The target was the HicB-like antitoxin of toxin-antitoxin system domain-containing protein, from Actinomycetes.

Target sequence: MSAPVGTTGLDELLAVPYVMDVQAVQRDDGDWVCRVSYDELPGCVAEGRTPFDALTRLERRRVEILTDLHRAGTPPPPPRAPLRI

Starting antibody Fv, numbered sequentially along each chain: VH: QVQLKQSGPGLVQPSQSLSITCTVSGFSLSSYVVHWVRQSPGKGLEWLGVIYTNGTTKYNTPFTSRLSINKDNSKSQVFFKMNSLQSNDTAIYYCARDDSGGPYYFDYWGQGTLVTVSA VL: DILLTQSPVILSVSPGERVSFSCRASQSLYDELHWYQQRTNGSPRLLIKYASELADGIPSRFSGSGSGTDFTLSINSVESEDIADYYCQQSSWSSATFGAGTKLELK

Predicted complex (target, then binder):
């Protein structure tokens, strides 16, 4: 894995395939929302009244978190083990 | 019935530490995230940091060297500590609840703690 | 490094009139822009989340619109209890950022 310096290093970090958790959640007001998260990345959670809104918000959050870790020189958490075929 | 109650006001001497306790009711700290925000005449509303449900923290960059946030889920308390206060740290300090399923927006706020750093 | 610019600084209106508050972001937020009311000596109160979603317990005279970089909060018929400061806030991982606020006053 390249060093945390430079655009190429960030691009590789952004390509790491974290496992997404997806849930349908009922809010206190009775409305349903789609809740999505990457559990390996603390705070990387989003929800939306449509799956598109939830995923768009989650992707923005994932990019922000990984960019912050890259700028700080902090190695990101390793992803969960991939599914073997 | 969601409430966040903050410990009382403070007069702090320069270079001393500030401690505020936020006691929550009507929700669990295992399910909801708590942030700290301050409000000053010079900088307005300013986000300071967060403690997530799993106990990890994130601090706004200018405060990373002097801010510490901790919590005790069983006591429903969040603890804010900031070291090395100076006069420009005079502000009202708030704890605020994040709706656990979303980005950083704050649906319930504490009453605020006025902190004055003497000259 | 997201800057939120609120305009105008002060809005003066008569009771019953419609009023709109502007917030512009220095980069696209999609819809992650939220609005707060703060009365004198009070804590901020969430009004609108995700640009247009009314928060629980907020009167329907409040509404929000916009996406990307241009956002608007509206009150369709101002009441005396609406005298307050109004703030927009963006959410990001690195920090939440607030605008400088718009003061609403009655003529």

All structures and binding outcomes here were computed, and no affinity measurements support them.

## Variant 1

The substitutions were light L29H + D31L + W93Y. Light L29 grazed target R60, and light D31 formed a salt bridge with target R57. Light W93, in CDR-L3, lay against target G43, E64, I65 and D68, hydrogen-bonding to E64 and D68.

The variant was expected to reduce affinity greatly, and the starting antibody remained the working design. No reliable pose emerged, although removing a charge pair while shrinking a well-connected ring was a plausible cause.

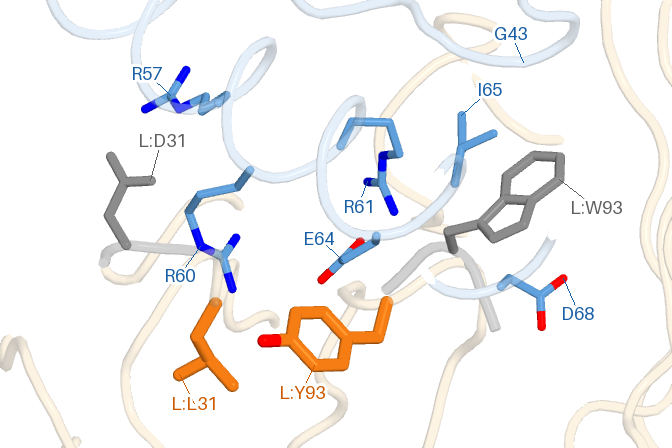
Light W93Y and D31L, laid onto the earlier pose near target R57, E64 and D68, with old side chains gray, new ones orange and target residues blue. These views use one predicted model apiece and draw its polar contacts as dashes; the description keeps to bonds found in a majority of the models.

## Variant 2

Next came heavy P103L + light Y30P + light D56H. Heavy P103, in CDR-H3, hardly reached target R61. Light Y30 contacted target D53, T56 and R60, while light D56 sat near the like charge of target D29.

The combination was computed to be strongly favorable and became the working design. Heavy L103 covered target strand residues V45, A46 and E47, and its backbone hydrogen-bonded to R61. Light H56 rested on target D29, and light P30 kept only the R60 contact. Added nonpolar contact and relief of repulsion probably helped, though their shares could not be separated.

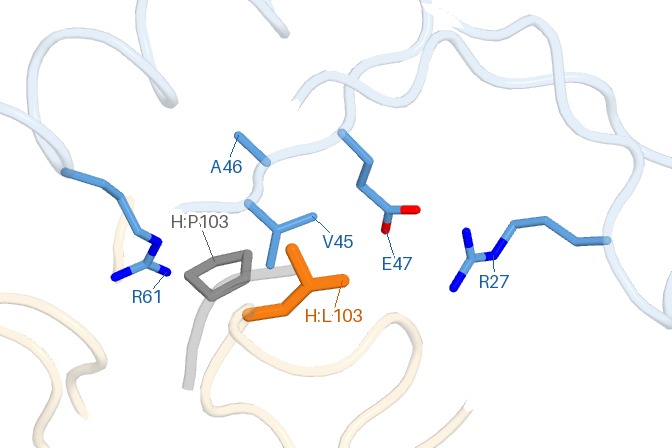
Heavy P103L beside target V45, A46, E47 and R61.

## Variant 3

This variant carried heavy Y52W + heavy T56V + light W93Y. In CDR-H2, heavy Y52 lay on target P42 and G43, and heavy T56 brushed P42. Light W93 now packed against target E64, T67 and D68.

By the model, binding was much less likely. Both new heavy residues contacted the target loop, but light Y93 retained only a backbone hydrogen bond to target E64. The smaller ring apparently could not span the same stretch of helix.

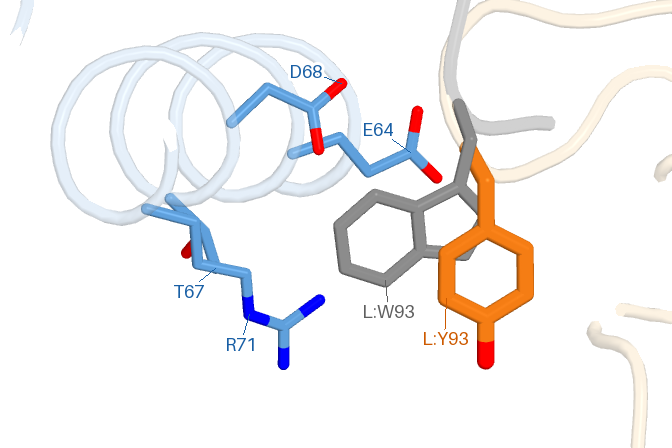
Light W93Y beside target E64, T67, D68 and R71.

## Variant 4

Heavy R97N + light Y50T + light S94L altered three loops. Heavy R97 paired with target D28, light Y50 lay against target R57, and light S94 skimmed target R61, E64 and I65.

A large drop in affinity was predicted, with no dependable pose. Lost aromatic packing or crowding by the leucine might have been responsible.

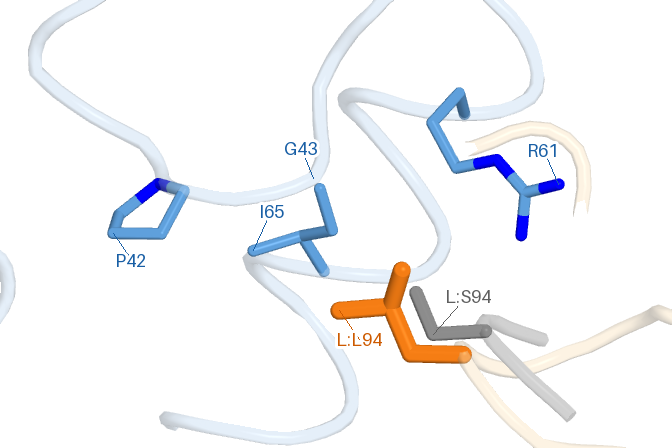
Light S94L near target P42, G43, R61 and I65.

## Variant 5

In heavy G102A + heavy Y105I + light W93F, all three original residues made hydrogen bonds: heavy G102 to target R61, heavy Y105 to target E47, and light W93 to target E64.

The set was computed to be unfavorable. Heavy A102 touched target G43 instead, heavy I105 had no lasting contact, and light F93 missed target T67 and D68. Losing two hydrogen bonds and some helix coverage probably outweighed the new contact.

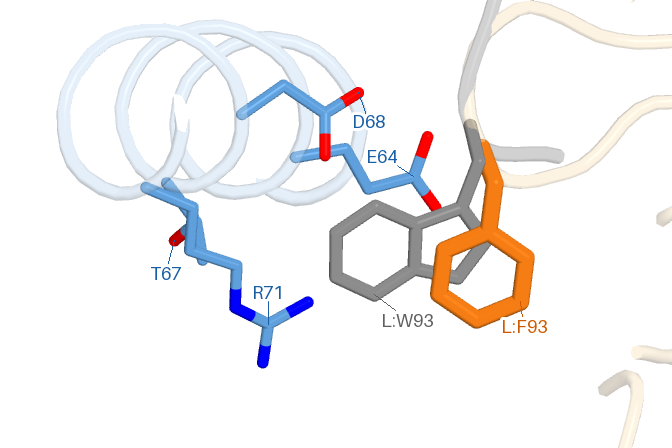
Light W93F beside target E64, T67, D68 and R71.

## Variant 6

The substitutions were heavy Y32S + light D31G + light Y50L. Heavy Y32 grazed target D28. Light D31 bridged target R57 and R60, and light Y50 also contacted R57.

Affinity was expected to fall sharply. Light G31 made neither salt bridge, light L50 shifted to target E47, and light E53 exchanged target R57 for R27. Dismantling the contacts around this arginine was the likely cost.

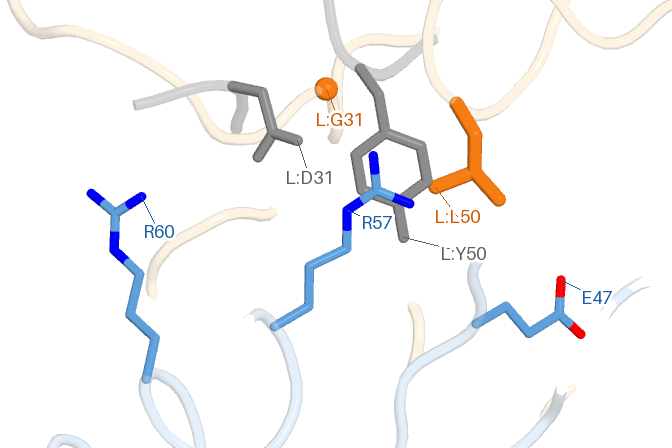
Light Y50L and D31G near target E47, R57 and R60.

## Variant 7

Heavy L103E + heavy Y105R + light W93Y replaced the leucine on the target strand, the tyrosine bonded to target E47, and the tryptophan on the helix.

The model made this variant far less likely to bind. Heavy E103 contacted target A46 and R61 but left V45 and E47, heavy R105 found no steady partner, and light Y93 reached only target E64. Neither new charge formed a salt bridge to repay the lost contacts, which may explain the result.

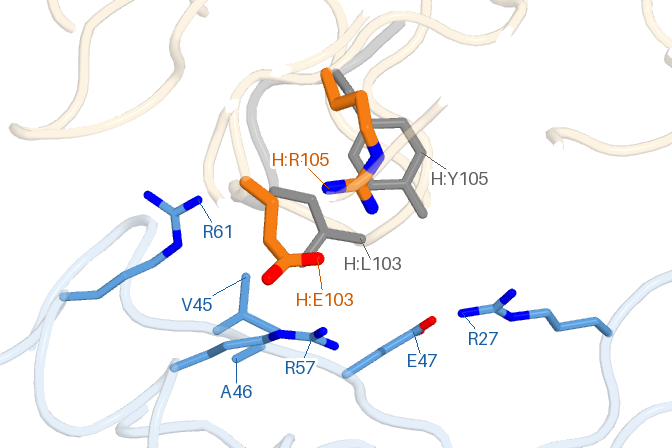
Heavy L103E and Y105R near target V45, A46, E47 and R61.

## Variant 8

Here the substitutions were heavy G101F + light Y50D + light S94Y. Heavy G101 lay at the edge of target G43 and V45, light Y50 on target R57, and light S94 just within reach of the helix.

The computed effect was strongly unfavorable, and the pose was uncertain. The two new rings may have lacked room, while aspartate could not reproduce tyrosine's flat packing surface.

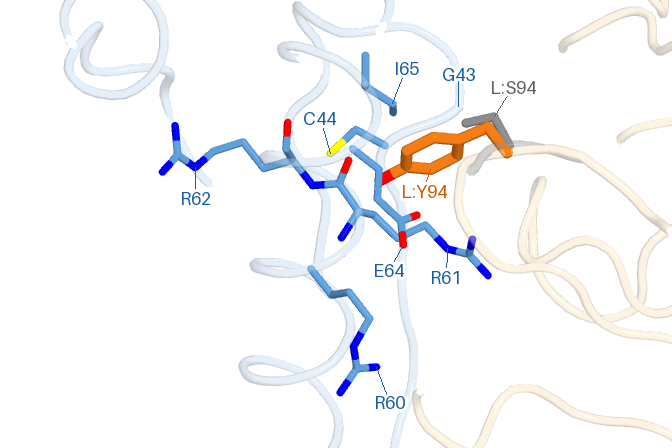
Light S94Y, laid onto the earlier pose near target G43, R61, E64 and I65.

## Variant 9

Heavy G102T + light Y50D + light S92Y followed. The heavy G102 backbone bonded to target R61, light Y50 contacted target R57, and light S92 brushed target E64.

Binding was much less likely, by the model, and no convincing complex emerged. A branched residue may have distorted CDR-H3. Every variant lacking light Y50 had also fared badly, though none isolated its role.

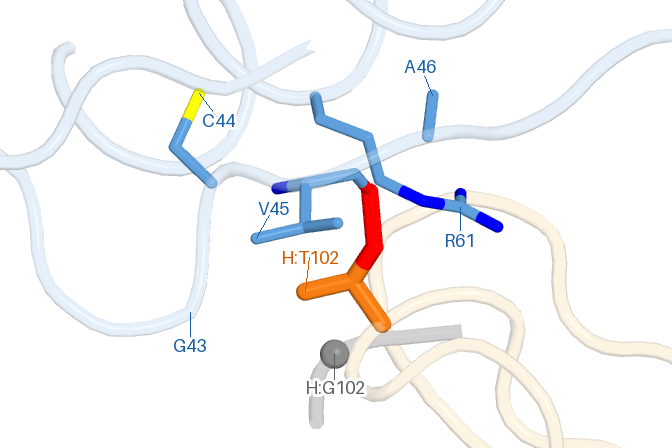
Heavy G102T near target G43, V45 and R61.

## Variant 10

This variant combined heavy Y52F + heavy S100D + light W93Y. The original residues rested, respectively, on target P42 and G43, on target R35, and on the target helix.

It was expected to reduce affinity substantially. Heavy F52 preserved the loop contacts, and heavy D100 gained salt bridges to target R27 and R35. However, light Y93 missed target T67 and D68, light D31 lost target R60, and light E53 lost target R57. The new charge pairs apparently could not offset those losses.

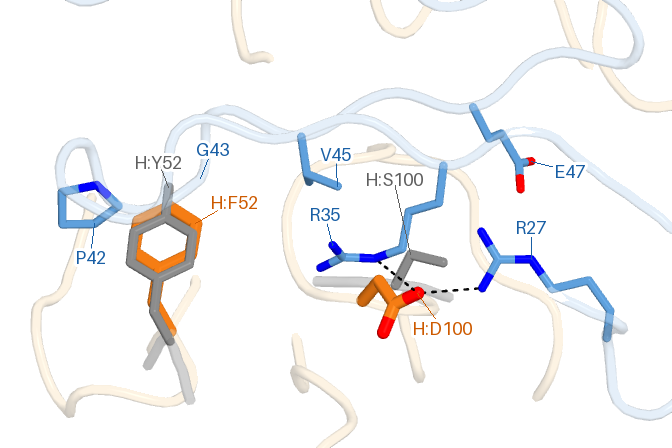
Heavy S100D and Y52F near target R27, R35, P42 and G43.

## Variant 11

The substitutions were heavy Y52W + light E53T + light S92G. Heavy Y52 covered target P42 and G43, light E53 paired with target R49 and R57, and light S92 grazed target E64.

The model judged the combination highly unfavorable. Heavy W52 kept the loop contacts, but light T53 lost both salt bridges. Light W93, though unchanged, lost its hydrogen bond and left target T67 and D68, perhaps because the neighboring glycine loosened CDR-L3.

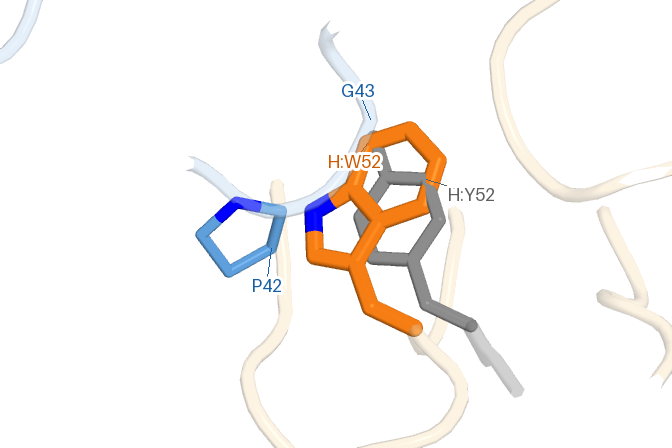
Heavy Y52W beside target P42 and G43.

## Variant 12

Heavy Y52F + light S92L + light W93Y changed the ring on target P42 and G43, the serine near target E64, and the ring along the helix.

Reduced affinity was expected. Heavy F52 had no persistent contact this time, light L92 still only brushed target E64, and light Y93 again missed target T67 and D68. Thinner packing at both sites was the probable cause.

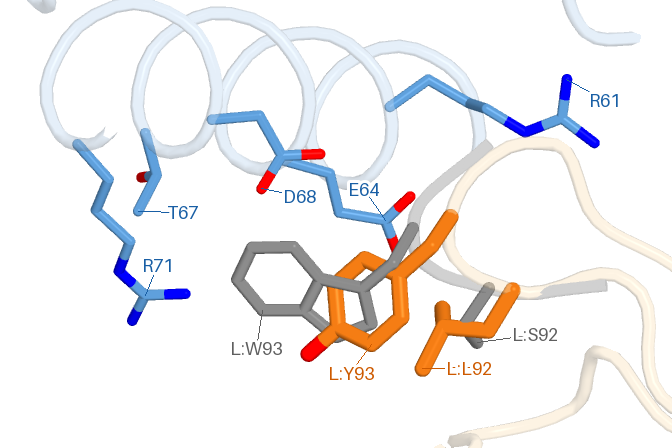
Light W93Y and S92L near target R61, E64, T67 and D68.

## Variant 13

Next came heavy R97K + light H56E + light W93R. Heavy R97 paired with target D28, light H56 touched target D29, and light W93 spanned target E64, T67 and D68.

The computed effect was about neutral, so the working design stood. Heavy K97 lost its salt bridge, and light E56 approached the like charge of target D28. Light R93 kept the target E64 contacts and paired with D68, despite nearby R71. Reaching D68 may have let arginine stand in for tryptophan where smaller rings had not.

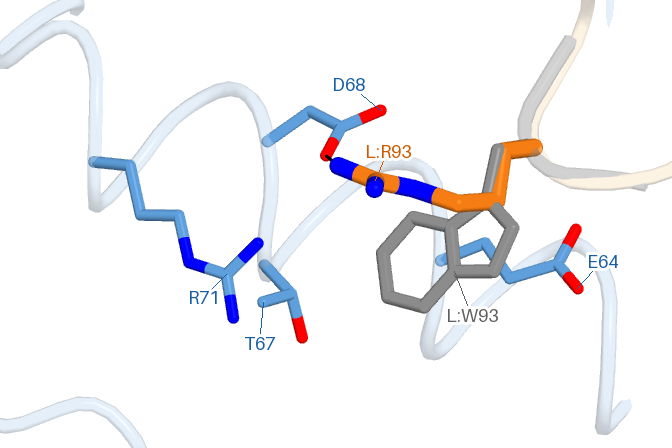
Light W93R beside target E64, T67, D68 and R71.

## Variant 14

Heavy N54M + heavy T56R + light S92L replaced peripheral residues. Both heavy residues grazed target P42, and light S92 grazed target E64.

Expected affinity was essentially unchanged, and the variant was not retained. The antibody adopted a different pose, with heavy M54 on target G9, D11 and E12, heavy R56 near target D11, and light L92 on target F52. The result therefore said little about the original site.

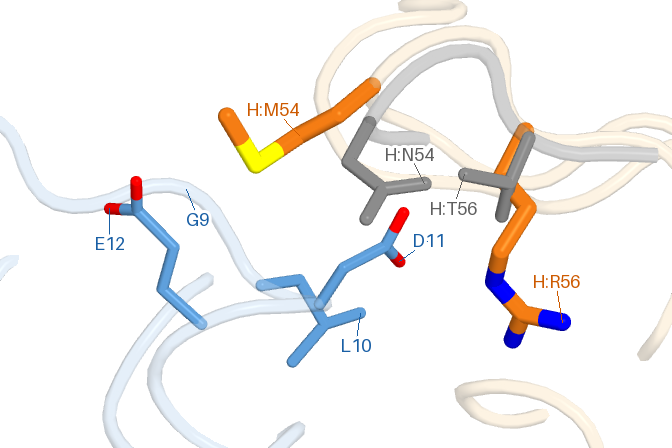
Heavy N54M and T56R near target G9, D11 and E12, with the old binder laid onto the new pose.

## Variant 15

The substitutions were heavy Y52T + heavy L103D + light S92T. The original residues contacted, respectively, target P42 and G43, the V45–E47 strand, and the fringe of E64.

This variant was far less likely to bind, by the model, and gave no trustworthy pose. As with glutamate earlier, an acid at heavy 103 probably suited neither the nonpolar target V45 and A46 nor the acidic E47.

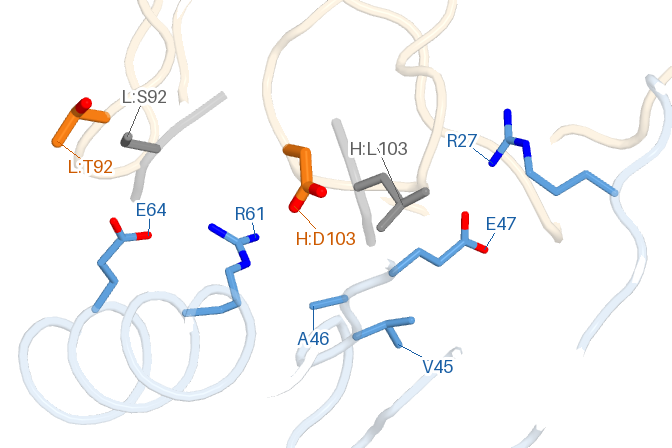
Heavy L103D and light S92T near target V45, E47, R61 and E64.

## Variant 16

This variant carried heavy V33A + heavy T56I + light P30Y. Heavy V33 had no steady target contact, heavy T56 brushed target P42, and light P30 lay on target R60.

It was expected to enhance affinity and became the working design. Heavy I56 packed against target P42, the restored light Y30 contacted target R60, and heavy A33 remained out of contact. Nonpolar packing on the proline plausibly helped, although heavy T56V had made that contact without rescuing variant 3.

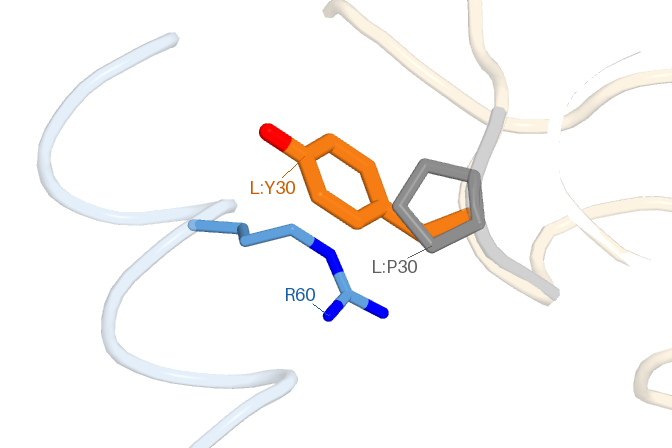
Light P30Y beside target R60.

## What the predictions favored

Variant 16 was the best design overall, computed to be far more favorable than the start. It retained heavy V33A + T56I + P103L and light D56H.

Final sequence: VH: QVQLKQSGPGLVQPSQSLSITCTVSGFSLSSYAVHWVRQSPGKGLEWLGVIYTNGITKYNTPFTSRLSINKDNSKSQVFFKMNSLQSNDTAIYYCARDDSGGLYYFDYWGQGTLVTVSA VL: DILLTQSPVILSVSPGERVSFSCRASQSLYDELHWYQQRTNGSPRLLIKYASELAHGIPSRFSGSGSGTDFTLSINSVESEDIADYYCQQSSWSSATFGAGTKLELK

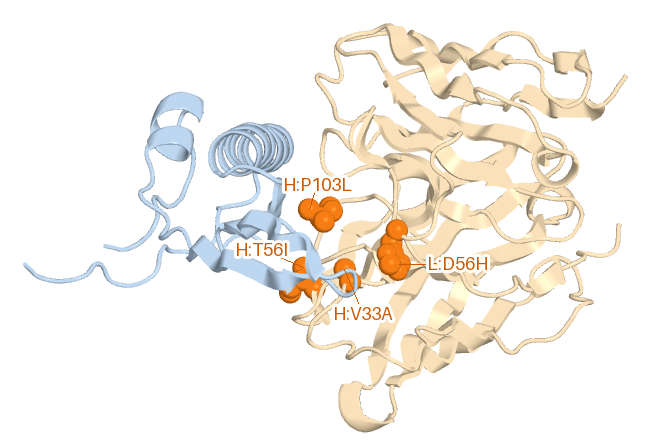
The final complex, with the target pale blue, the binder pale orange and side chains differing from the start as orange spheres.

Because substitutions came in groups, individual preferences remained inferences. The predictions favored leucine at heavy 103 on the target V45–E47 strand, beside a glycine at heavy 102 bonded to target R61. Target P42 and G43 suited tyrosine at heavy 52, supported by isoleucine at heavy 56.

The target arginines R57, R60 and R61 called for acids at light 31, 32 and 53, with tyrosines at light 30 and 50. Light 93 needed a side chain long enough to reach from target E64 to D68, as tryptophan and possibly arginine did. Near target D29, the favored design had histidine rather than an acid at light 56.

The predictions argued against smaller rings at light 93, acids at heavy 103, added bulk at heavy 101, heavy 102 or light 94, and removal of the contacts around target R57.